# Minibinder mutations against an ASCH domain-containing protein

The target is an ASCH domain-containing protein.

Target sequence: MLAWHYTTGRKFQHISASGMLIPGGIGAESTGTPVLWFSRNQHWEQTAGDECNEAGQPVRRLTMRETYVASGGLVRYGCDVKRLYVGEVLRRKAQMTDEAWAALYAAGKLQQAYPAAWCGSVDSLPIDGLVVHVLSESFKWQSFEVG

Starting binder sequence: SDPEEDERYKAIEREDTKGRPFDAAFLEKFFRELEEIDEKITDVAERERARLRLFFRFLRDLADFLRARARADAARR

A model of the two together, with the target as the first chain:
Amino acid sequence: MLAWHYTTGRKFQHISASGMLIPGGIGAESTGTPVLWFSRNQHWEQTAGDECNEAGQPVRRLTMRETYVASGGLVRYGCDVKRLYVGEVLRRKAQMTDEAWAALYAAGKLQQAYPAAWCGSVDSLPIDGLVVHVLSESFKWQSFEVG
Amino acid sequence: SDPEEDERYKAIEREDTKGRPFDAAFLEKFFRELEEIDEKITDVAERERARLRLFFRFLRDLADFLRARARADAARR
Repeated sequence: MLAWHYTTGRKFQHISASGMLIPGGIGAESTGTPVLWFSRNQHWEQTAGDECNEAGQPVRRLTMRETYVASGGLVRYGCDVKRLYVGEVLRRKAQMTDEAWAALYAAGKLQQAYPAAWCGSVDSLPIDGLVVHVLSESFKWQSFEVG
Repeated sequence: SDPEEDERYKAIEREDTKGRPFDAAFLEKFFRELEEIDEKITDVAERERARLRLFFRFLRDLADFLRARARADAARR
């Protein structure tokens, strides 16, 4: 089964240049080791959407379609879930306290995500050998293939 | 999307990434175009359309580049 790192077309350009997926900084400042987040959701991960941070308004997570438009496309990188940590094992590898994990889980639920599908790595992953999908203009995930 | 994450990717790019499709020579053009879109187009809808056009052009050009490189590698064999 593949798990997906969901990201944007803007980020895809940076990832292509670096050759790596790197552990994320969001939520990392007080949660221990940064995590490279994947999701077993085969359609989208709601917490991968951009945030709408308007002055005087609560921070809102953009929808998949809003993020597609605002961030120049959507991309996902596929990795065999066996290469990733899940649940309690991931928490321990990321050196998160139970409190930090519970807070992150609750934040995901409030955003209408499914944190039970989360998995991840505490190391960067080379993109060589990962499956790459791009979201088409018809809103379908399609393989990015050379020739 | 996250400016801090962008800076972390740029730090990796400044490290030796030899063996990748490029050392960003191909990609530098697209990074500059993206920055210009973000800095110079003030109309939200126009900026969003420009970002999407750039993304799909990047995909096409990257696929063409990788195909040409594979042909060159096969020819040297």

All structures and outcomes here are predictions from a structural model, plausible but untested by experiment.

## Binder helices 3 and 2

Problem 1. The starting binder is the first reference. What does threonine in place of its Phe55, on helix 3, do?

Solution. Predicted affinity decreases sharply. In the reference, the ring lies against the target's Gly9, Phe12, Gly72, Gly73, Val75 and Val134, whereas the candidate cannot be placed reliably. Glycines leave room for a large, flat side chain, and threonine is probably too short and polar to fill that space.

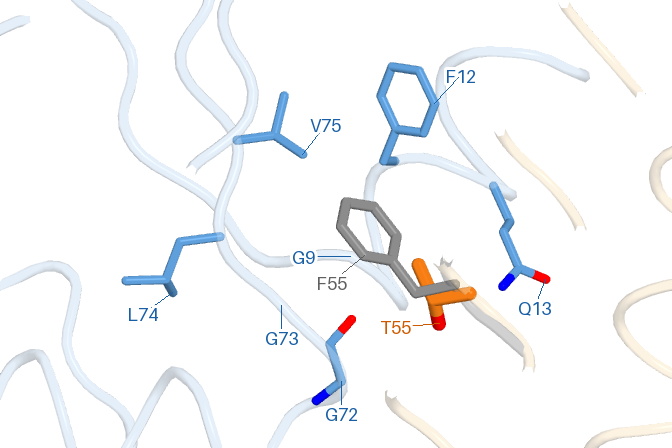
Threonine (orange) in place of binder Phe55 (gray), overlaid on the reference pose, with target residues (blue) including Gly9, Phe12 and Val75. Dashes in these pictures mark polar contacts in a single prediction; the text counts only contacts that most of the models share.

Problem 2. How does arginine in place of the binder's Glu48, also on helix 3, fare?

Solution. The mutation is computed to be unfavorable. Glu48 rests against the target's Val69 and Ala70, and with arginine the binder's position becomes uncertain. The charge is reversed, but Glu48 has no salt bridge with the target to lose, so the contacts do not explain the result.

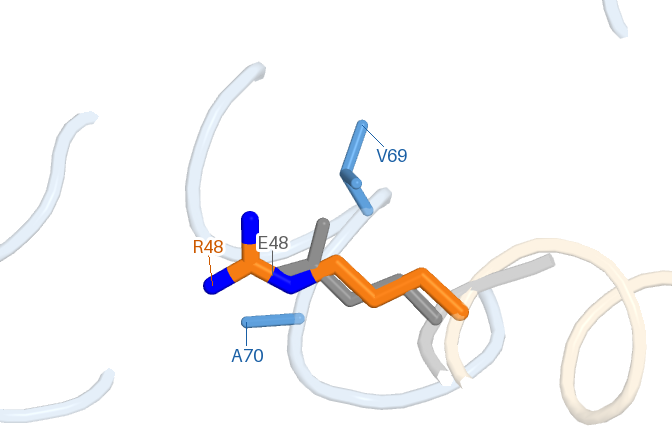
Arginine in place of binder Glu48, beside target Val69 and Ala70.

Problem 3. What follows from phenylalanine in place of Leu62, further along binder helix 3?

Solution. The modelled interaction gets much weaker. Leu62 sits against the target's Phe12 and Phe144, and the candidate has no dependable binding arrangement. Both side chains are hydrophobic, which suggests that the larger, rigid ring fits poorly here.

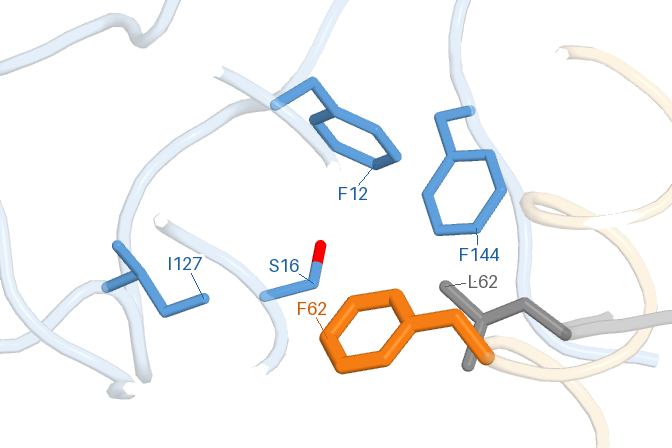
Phenylalanine in place of binder Leu62, with target Phe12, Ser16, Ile127 and Phe144.

Problem 4. What about phenylalanine in place of Leu27, on binder helix 2?

Solution. Predicted affinity increases greatly, and this candidate becomes the reference. Leucine touches the target's Ala17, while phenylalanine covers Ser16 too. A broad ring may suit the surface formed by these small residues. Among other shifts, binder Asp38 replaces Asp6 in a salt bridge with target Arg10, and binder Leu62 reaches target Ser16.

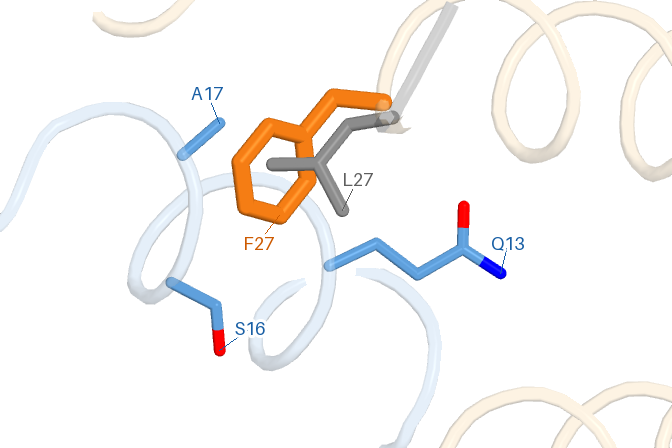
Phenylalanine in place of binder Leu27, near target Gln13, Ser16 and Ala17.

Problem 5. How does the binder respond to serine in place of Asp6, on helix 1, together with tyrosine in place of Phe55?

Solution. The pair is predicted to impair binding severely. Asp6 only grazes the target's Arg10 and Lys11 in the reference, while Phe55 occupies the patch of glycines and valines. The candidate cannot be positioned with confidence, and this comparison alone does not separate the mutations.

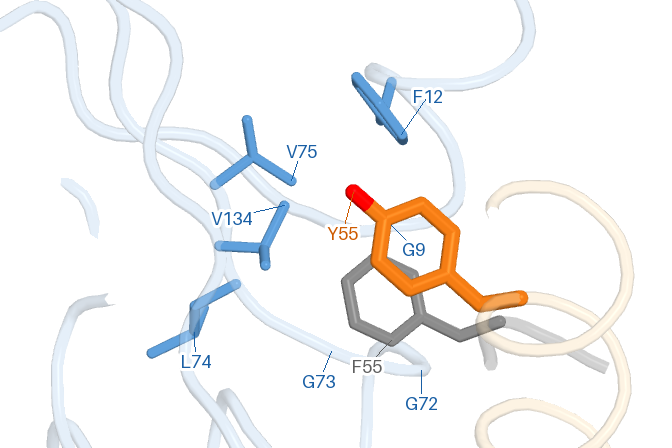
Tyrosine in place of binder Phe55, overlaid on the reference pose near target Gly72, Gly73, Val75 and Val134.

Problem 6. Binder helix 3 receives alanine in place of Phe58 and aspartate in place of Leu62. What happens?

Solution. The combination is computed to be highly unfavorable. Both original side chains contact the target's Phe12 and Ser16, with Phe58 also meeting target Gln13 and Leu62 meeting target Phe144. No reliable complex emerges. Removing a ring and putting a charge against aromatic residues could each be costly, but their shares are unknown.

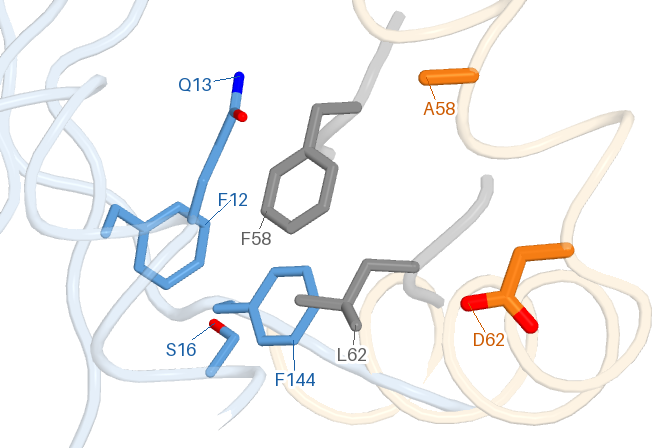
Alanine in place of binder Phe58 and aspartate in place of Leu62, overlaid on the reference pose by target Phe12, Gln13, Ser16 and Phe144.

Problem 7. What does tyrosine in place of the binder's Phe55 do alone?

Solution. It is expected to reduce affinity greatly. The binder adopts a different pose, in which Tyr55 hydrogen bonds to the backbone of target Ala103 and lies against Ala106, Ala107 and Leu110. The original patch probably cannot accommodate the added hydroxyl. This mutation could by itself account for the outcome of candidate 5.

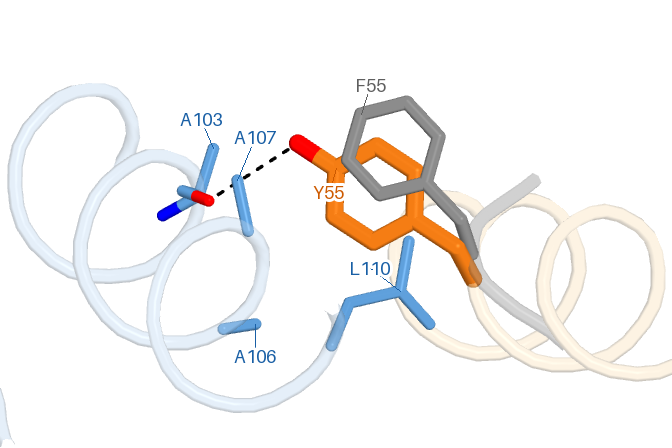
Tyrosine in place of binder Phe55, with the reference binder overlaid on the candidate's pose near target Ala103, Ala106, Ala107 and Leu110.

## Binder helix 1 and its neighbors

Problem 8. What is the effect of arginine in place of Asp16, on binder helix 1?

Solution. The modelled interaction gets stronger, and the mutation is carried forward. Aspartate hardly reaches the target's Ala17 and Ser18. Arginine hydrogen bonds to the backbone of target Ser16 and Ala17 and lies along Ser18 and Gly19. The target helix ends here, so its exposed carbonyls likely suit a long, positively charged hydrogen bond donor.

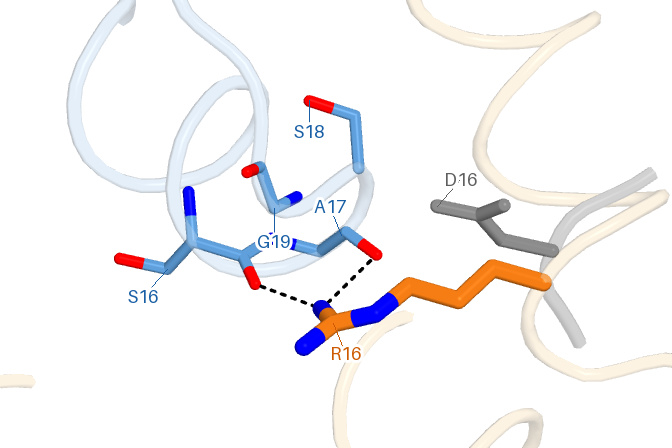
Arginine in place of binder Asp16, with target Ser16, Ala17, Ser18 and Gly19.

Problem 9. How does the binder fare with alanine in place of Glu13, on helix 1, and leucine in place of Arg51, on helix 3?

Solution. The pair is predicted to improve binding, and both mutations enter the reference. Ala13 keeps contact with the target's Ala17 and Ser18 but gives up glutamate's hydrogen bond to His14. Leu51 loses arginine's hydrogen bond to the backbone of target Ala70 and scarcely touches the target. Elsewhere, binder Tyr9 gains contact with target Leu21, and binder Asp38 regains its salt bridge with target Arg10, lost in candidate 8. Burying less charge may help, but neither mutation can be credited alone.

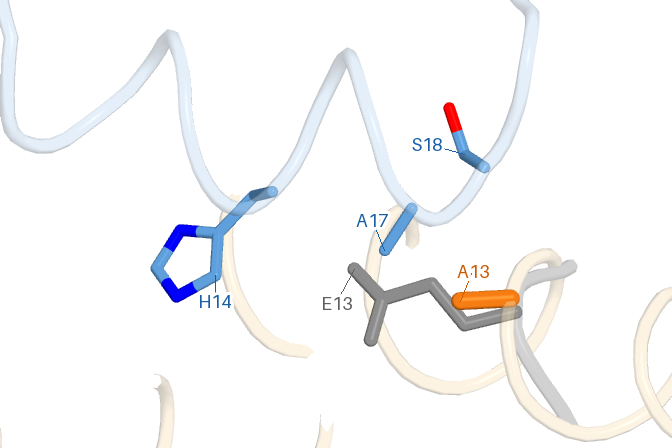
Alanine in place of binder Glu13, beside target His14, Ala17 and Ser18.

Problem 10. What results from glutamine in place of Tyr9, on binder helix 1, with histidine in place of Phe27?

Solution. Predicted affinity stays about the same, and the reference stands. Gln9 retains contact with the target's His14, Ile15 and Ile22. It loses target Leu21 and the hydrogen bond to the Ile22 backbone, but bonds to Ser18 and the Met20 backbone. His27 touches only target Ala17. The new hydrogen bonds may offset lost packing, and histidine's flat ring may partly stand in for phenylalanine.

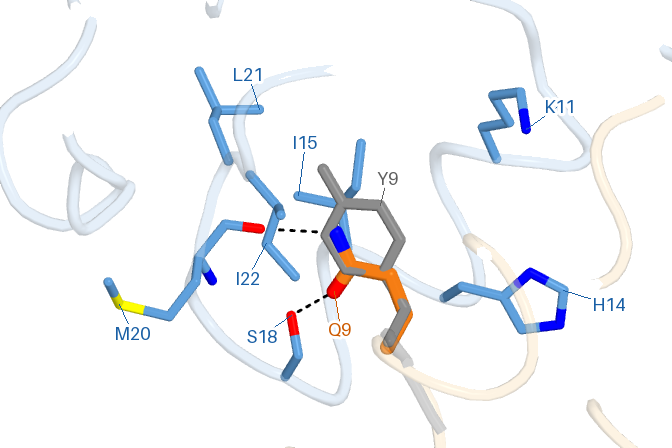
Glutamine in place of binder Tyr9, among target His14, Ile15, Ser18, Met20, Leu21 and Ile22.

Problem 11. What does aspartate in place of Ser1, at the binder's amino terminus, do?

Solution. The mutation is computed to be neutral and is not kept. Serine only brushes target Lys11, and aspartate only brushes target Asp50. This chain end is probably too loosely engaged for its charge to matter.

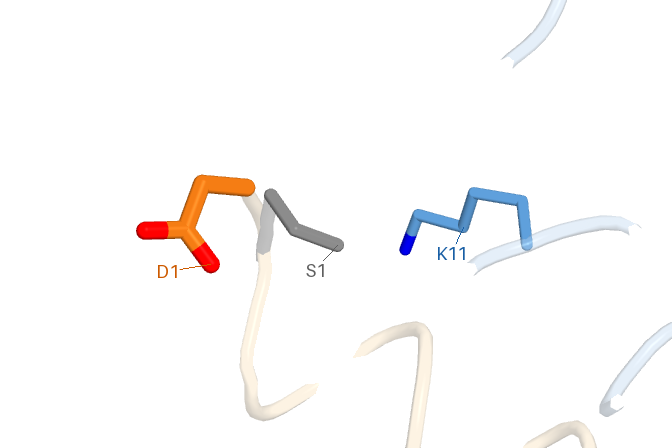
Aspartate in place of binder Ser1, with target Lys11.

Problem 12. Consider phenylalanine in place of the binder's Ala13 and, on helix 2, glutamate in place of Asp38. How does this candidate compare?

Solution. The modelled interaction is essentially unchanged, so neither mutation is retained. Phe13 touches target Ala17 but loses Ser18, while Glu38 preserves the salt bridge with target Arg10. Position 13 apparently has room for a large residue, and either acid at position 38 can reach the arginine.

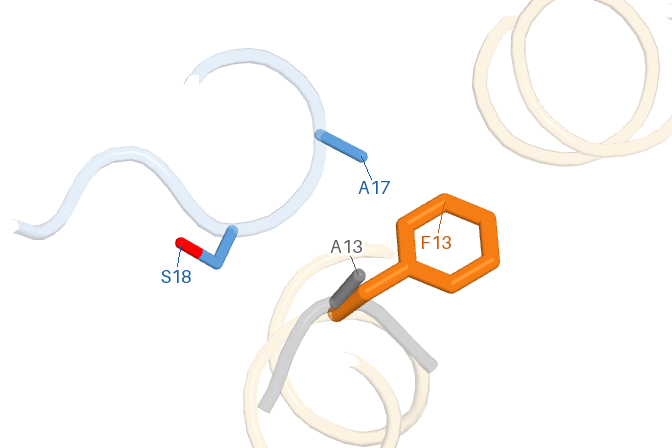
Phenylalanine in place of binder Ala13, next to target Ala17 and Ser18.

Problem 13. What happens with threonine in place of the binder's Ala13 and leucine in place of its Phe27?

Solution. Predicted affinity decreases. Thr13 touches target Ala17 and hydrogen bonds to the Ser18 backbone, but Leu27 no longer reaches target Ser16, and binder Tyr9 loses target Leu21. Candidate 4 makes the return to leucine the likelier cause, although threonine is not tested alone. Histidine also loses Ser16 in candidate 10 without a net cost, so having a ring may matter more than that particular contact.

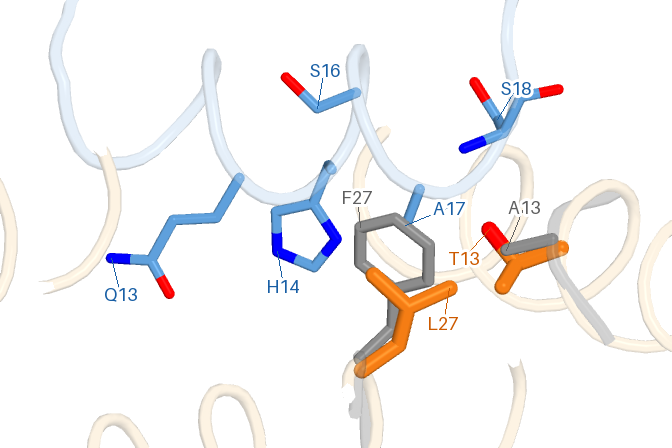
Threonine in place of binder Ala13 and leucine in place of Phe27, near target Ser16, Ala17 and Ser18.

## The rim and center of the interface

Problem 14. How does arginine in place of the binder's Glu48 fare in the current reference?

Solution. Predicted binding is about level, and Glu48 stays. Arginine lies against the target's Val69 and Ala70 just as glutamate does, so this contact seems indifferent to charge. The same mutation is unfavorable in candidate 2. Perhaps the mutations adopted since then make the interface more tolerant.

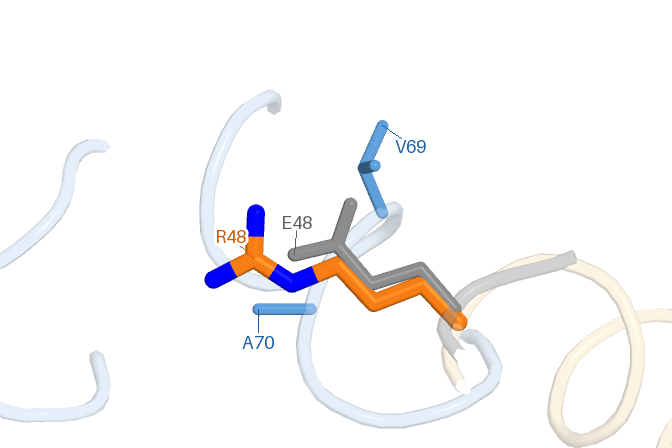
Arginine in place of binder Glu48, with target Val69 and Ala70.

Problem 15. What comes of tyrosine in place of Ala63, on binder helix 3?

Solution. Affinity is expected to remain much the same, and the reference is kept. Alanine touches the target's Phe144, while tyrosine extends to Glu145 and Val146 as well. These residues lie in the target's terminal loop, which may be too exposed or mobile for extra coverage to add much.

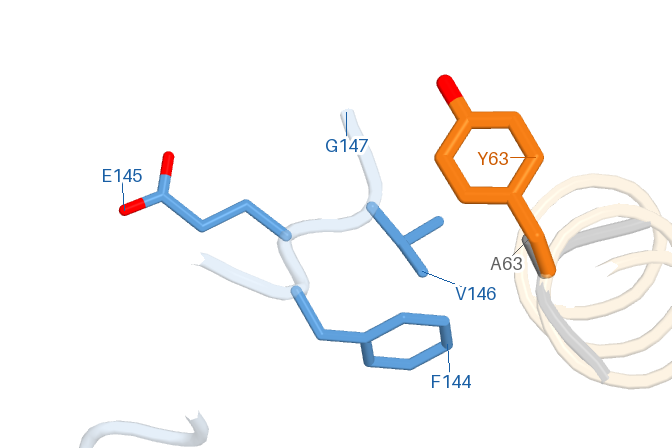
Tyrosine in place of binder Ala63, along target Phe144, Glu145, Val146 and Gly147.

Problem 16. What is the outcome of asparagine in place of the binder's Ala13 with serine in place of its Phe58?

Solution. The modelled interaction gets weaker. Asn13 keeps target Ala17 but loses Ser18. Ser58 hydrogen bonds to target Gln13, where the ring had covered Phe12, Gln13 and Ser16. Binder Phe30 and Leu34 now meet Gln13 too. Lost hydrophobic packing at position 58 is a plausible cause, but the mutations are not separated.

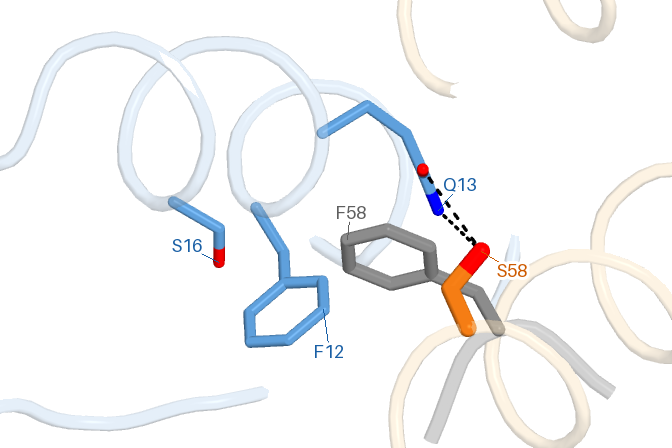
Serine in place of binder Phe58, facing target Phe12, Gln13 and Ser16.

Problem 17. What does proline in place of Arg16 do on binder helix 1?

Solution. It is predicted to impair binding. Arginine hydrogen bonds to the backbone of target Ser16 and Ala17 and rests on Ser18, whereas proline makes no lasting contact with the target. Proline cannot donate those bonds and may also distort the binder's helix.

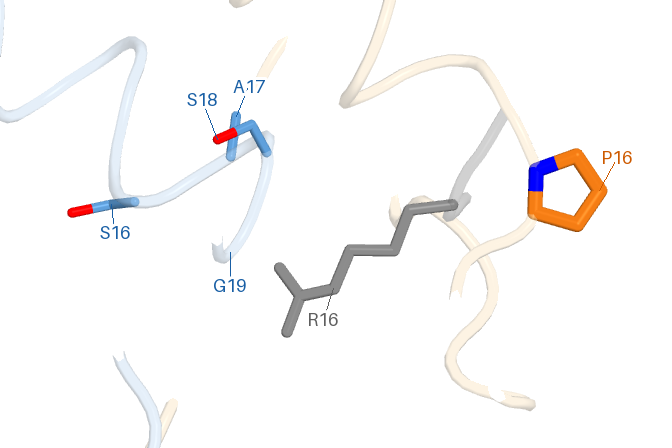
Proline in place of binder Arg16, near target Ser16, Ala17, Ser18 and Gly19.

Problem 18. How does glycine in place of the binder's Phe55 compare with the reference?

Solution. Predicted affinity decreases steeply. The ring covers the target's Gly9, Gly72, Gly73, Val75 and Val134, and without it the binder has no well-defined placement. Glycine probably leaves this patch empty and may loosen helix 3.

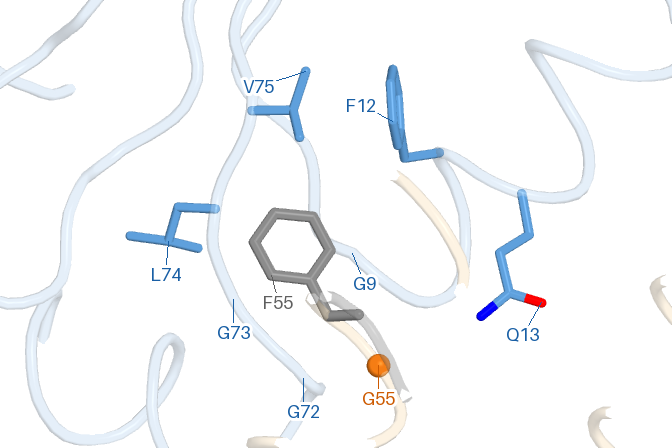
Glycine in place of binder Phe55, overlaid on the reference pose near target Gly9, Phe12, Gly72, Gly73 and Val75.

## What the target wants from a binder

The best design overall is candidate 9, whose predicted affinity is far higher than the starting binder's. It carries phenylalanine in place of Leu27, arginine in place of Asp16, alanine in place of Glu13 and leucine in place of Arg51.

Final binder sequence: SDPEEDERYKAIARERTKGRPFDAAFFEKFFRELEEIDEKITDVAERERALLRLFFRFLRDLADFLRARARADAARR

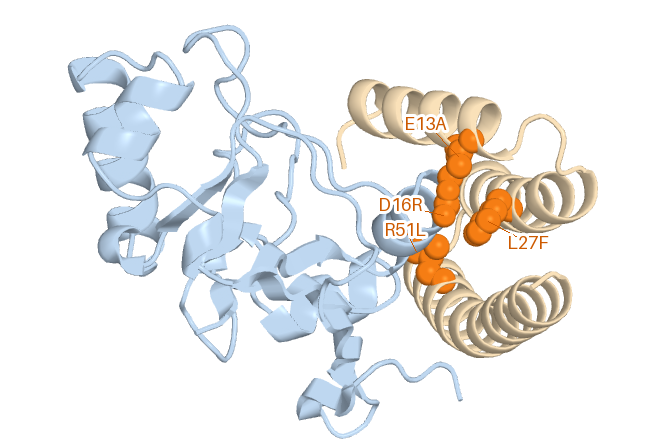
The final complex, with the target pale blue, the binder pale orange and side chains that differ from the start as orange spheres.

The predictions favor a closely fitted hydrophobic face on binder helix 3. That means phenylalanine at position 55 against the target's glycines and valines, leucine at 62 against target Phe12 and Phe144, and probably phenylalanine at 58, which is tested only alongside other mutations. Around target Ser16 and Ala17, they favor an aromatic ring at binder position 27 and a long hydrogen bond donor, arginine, at 16. Alanine at 13 and leucine at 51 are favored as a pair.

Binder positions 1, 9, 13, 38 and 63 tolerate some variation, and tolerance at 48 depends on the rest of the binder. The predictions argue against shrinking Phe55 or adding a hydroxyl to it, enlarging Leu62 to phenylalanine, and placing proline at 16. Less certainly, they also disfavor a negative charge at 62 and a small residue at 58.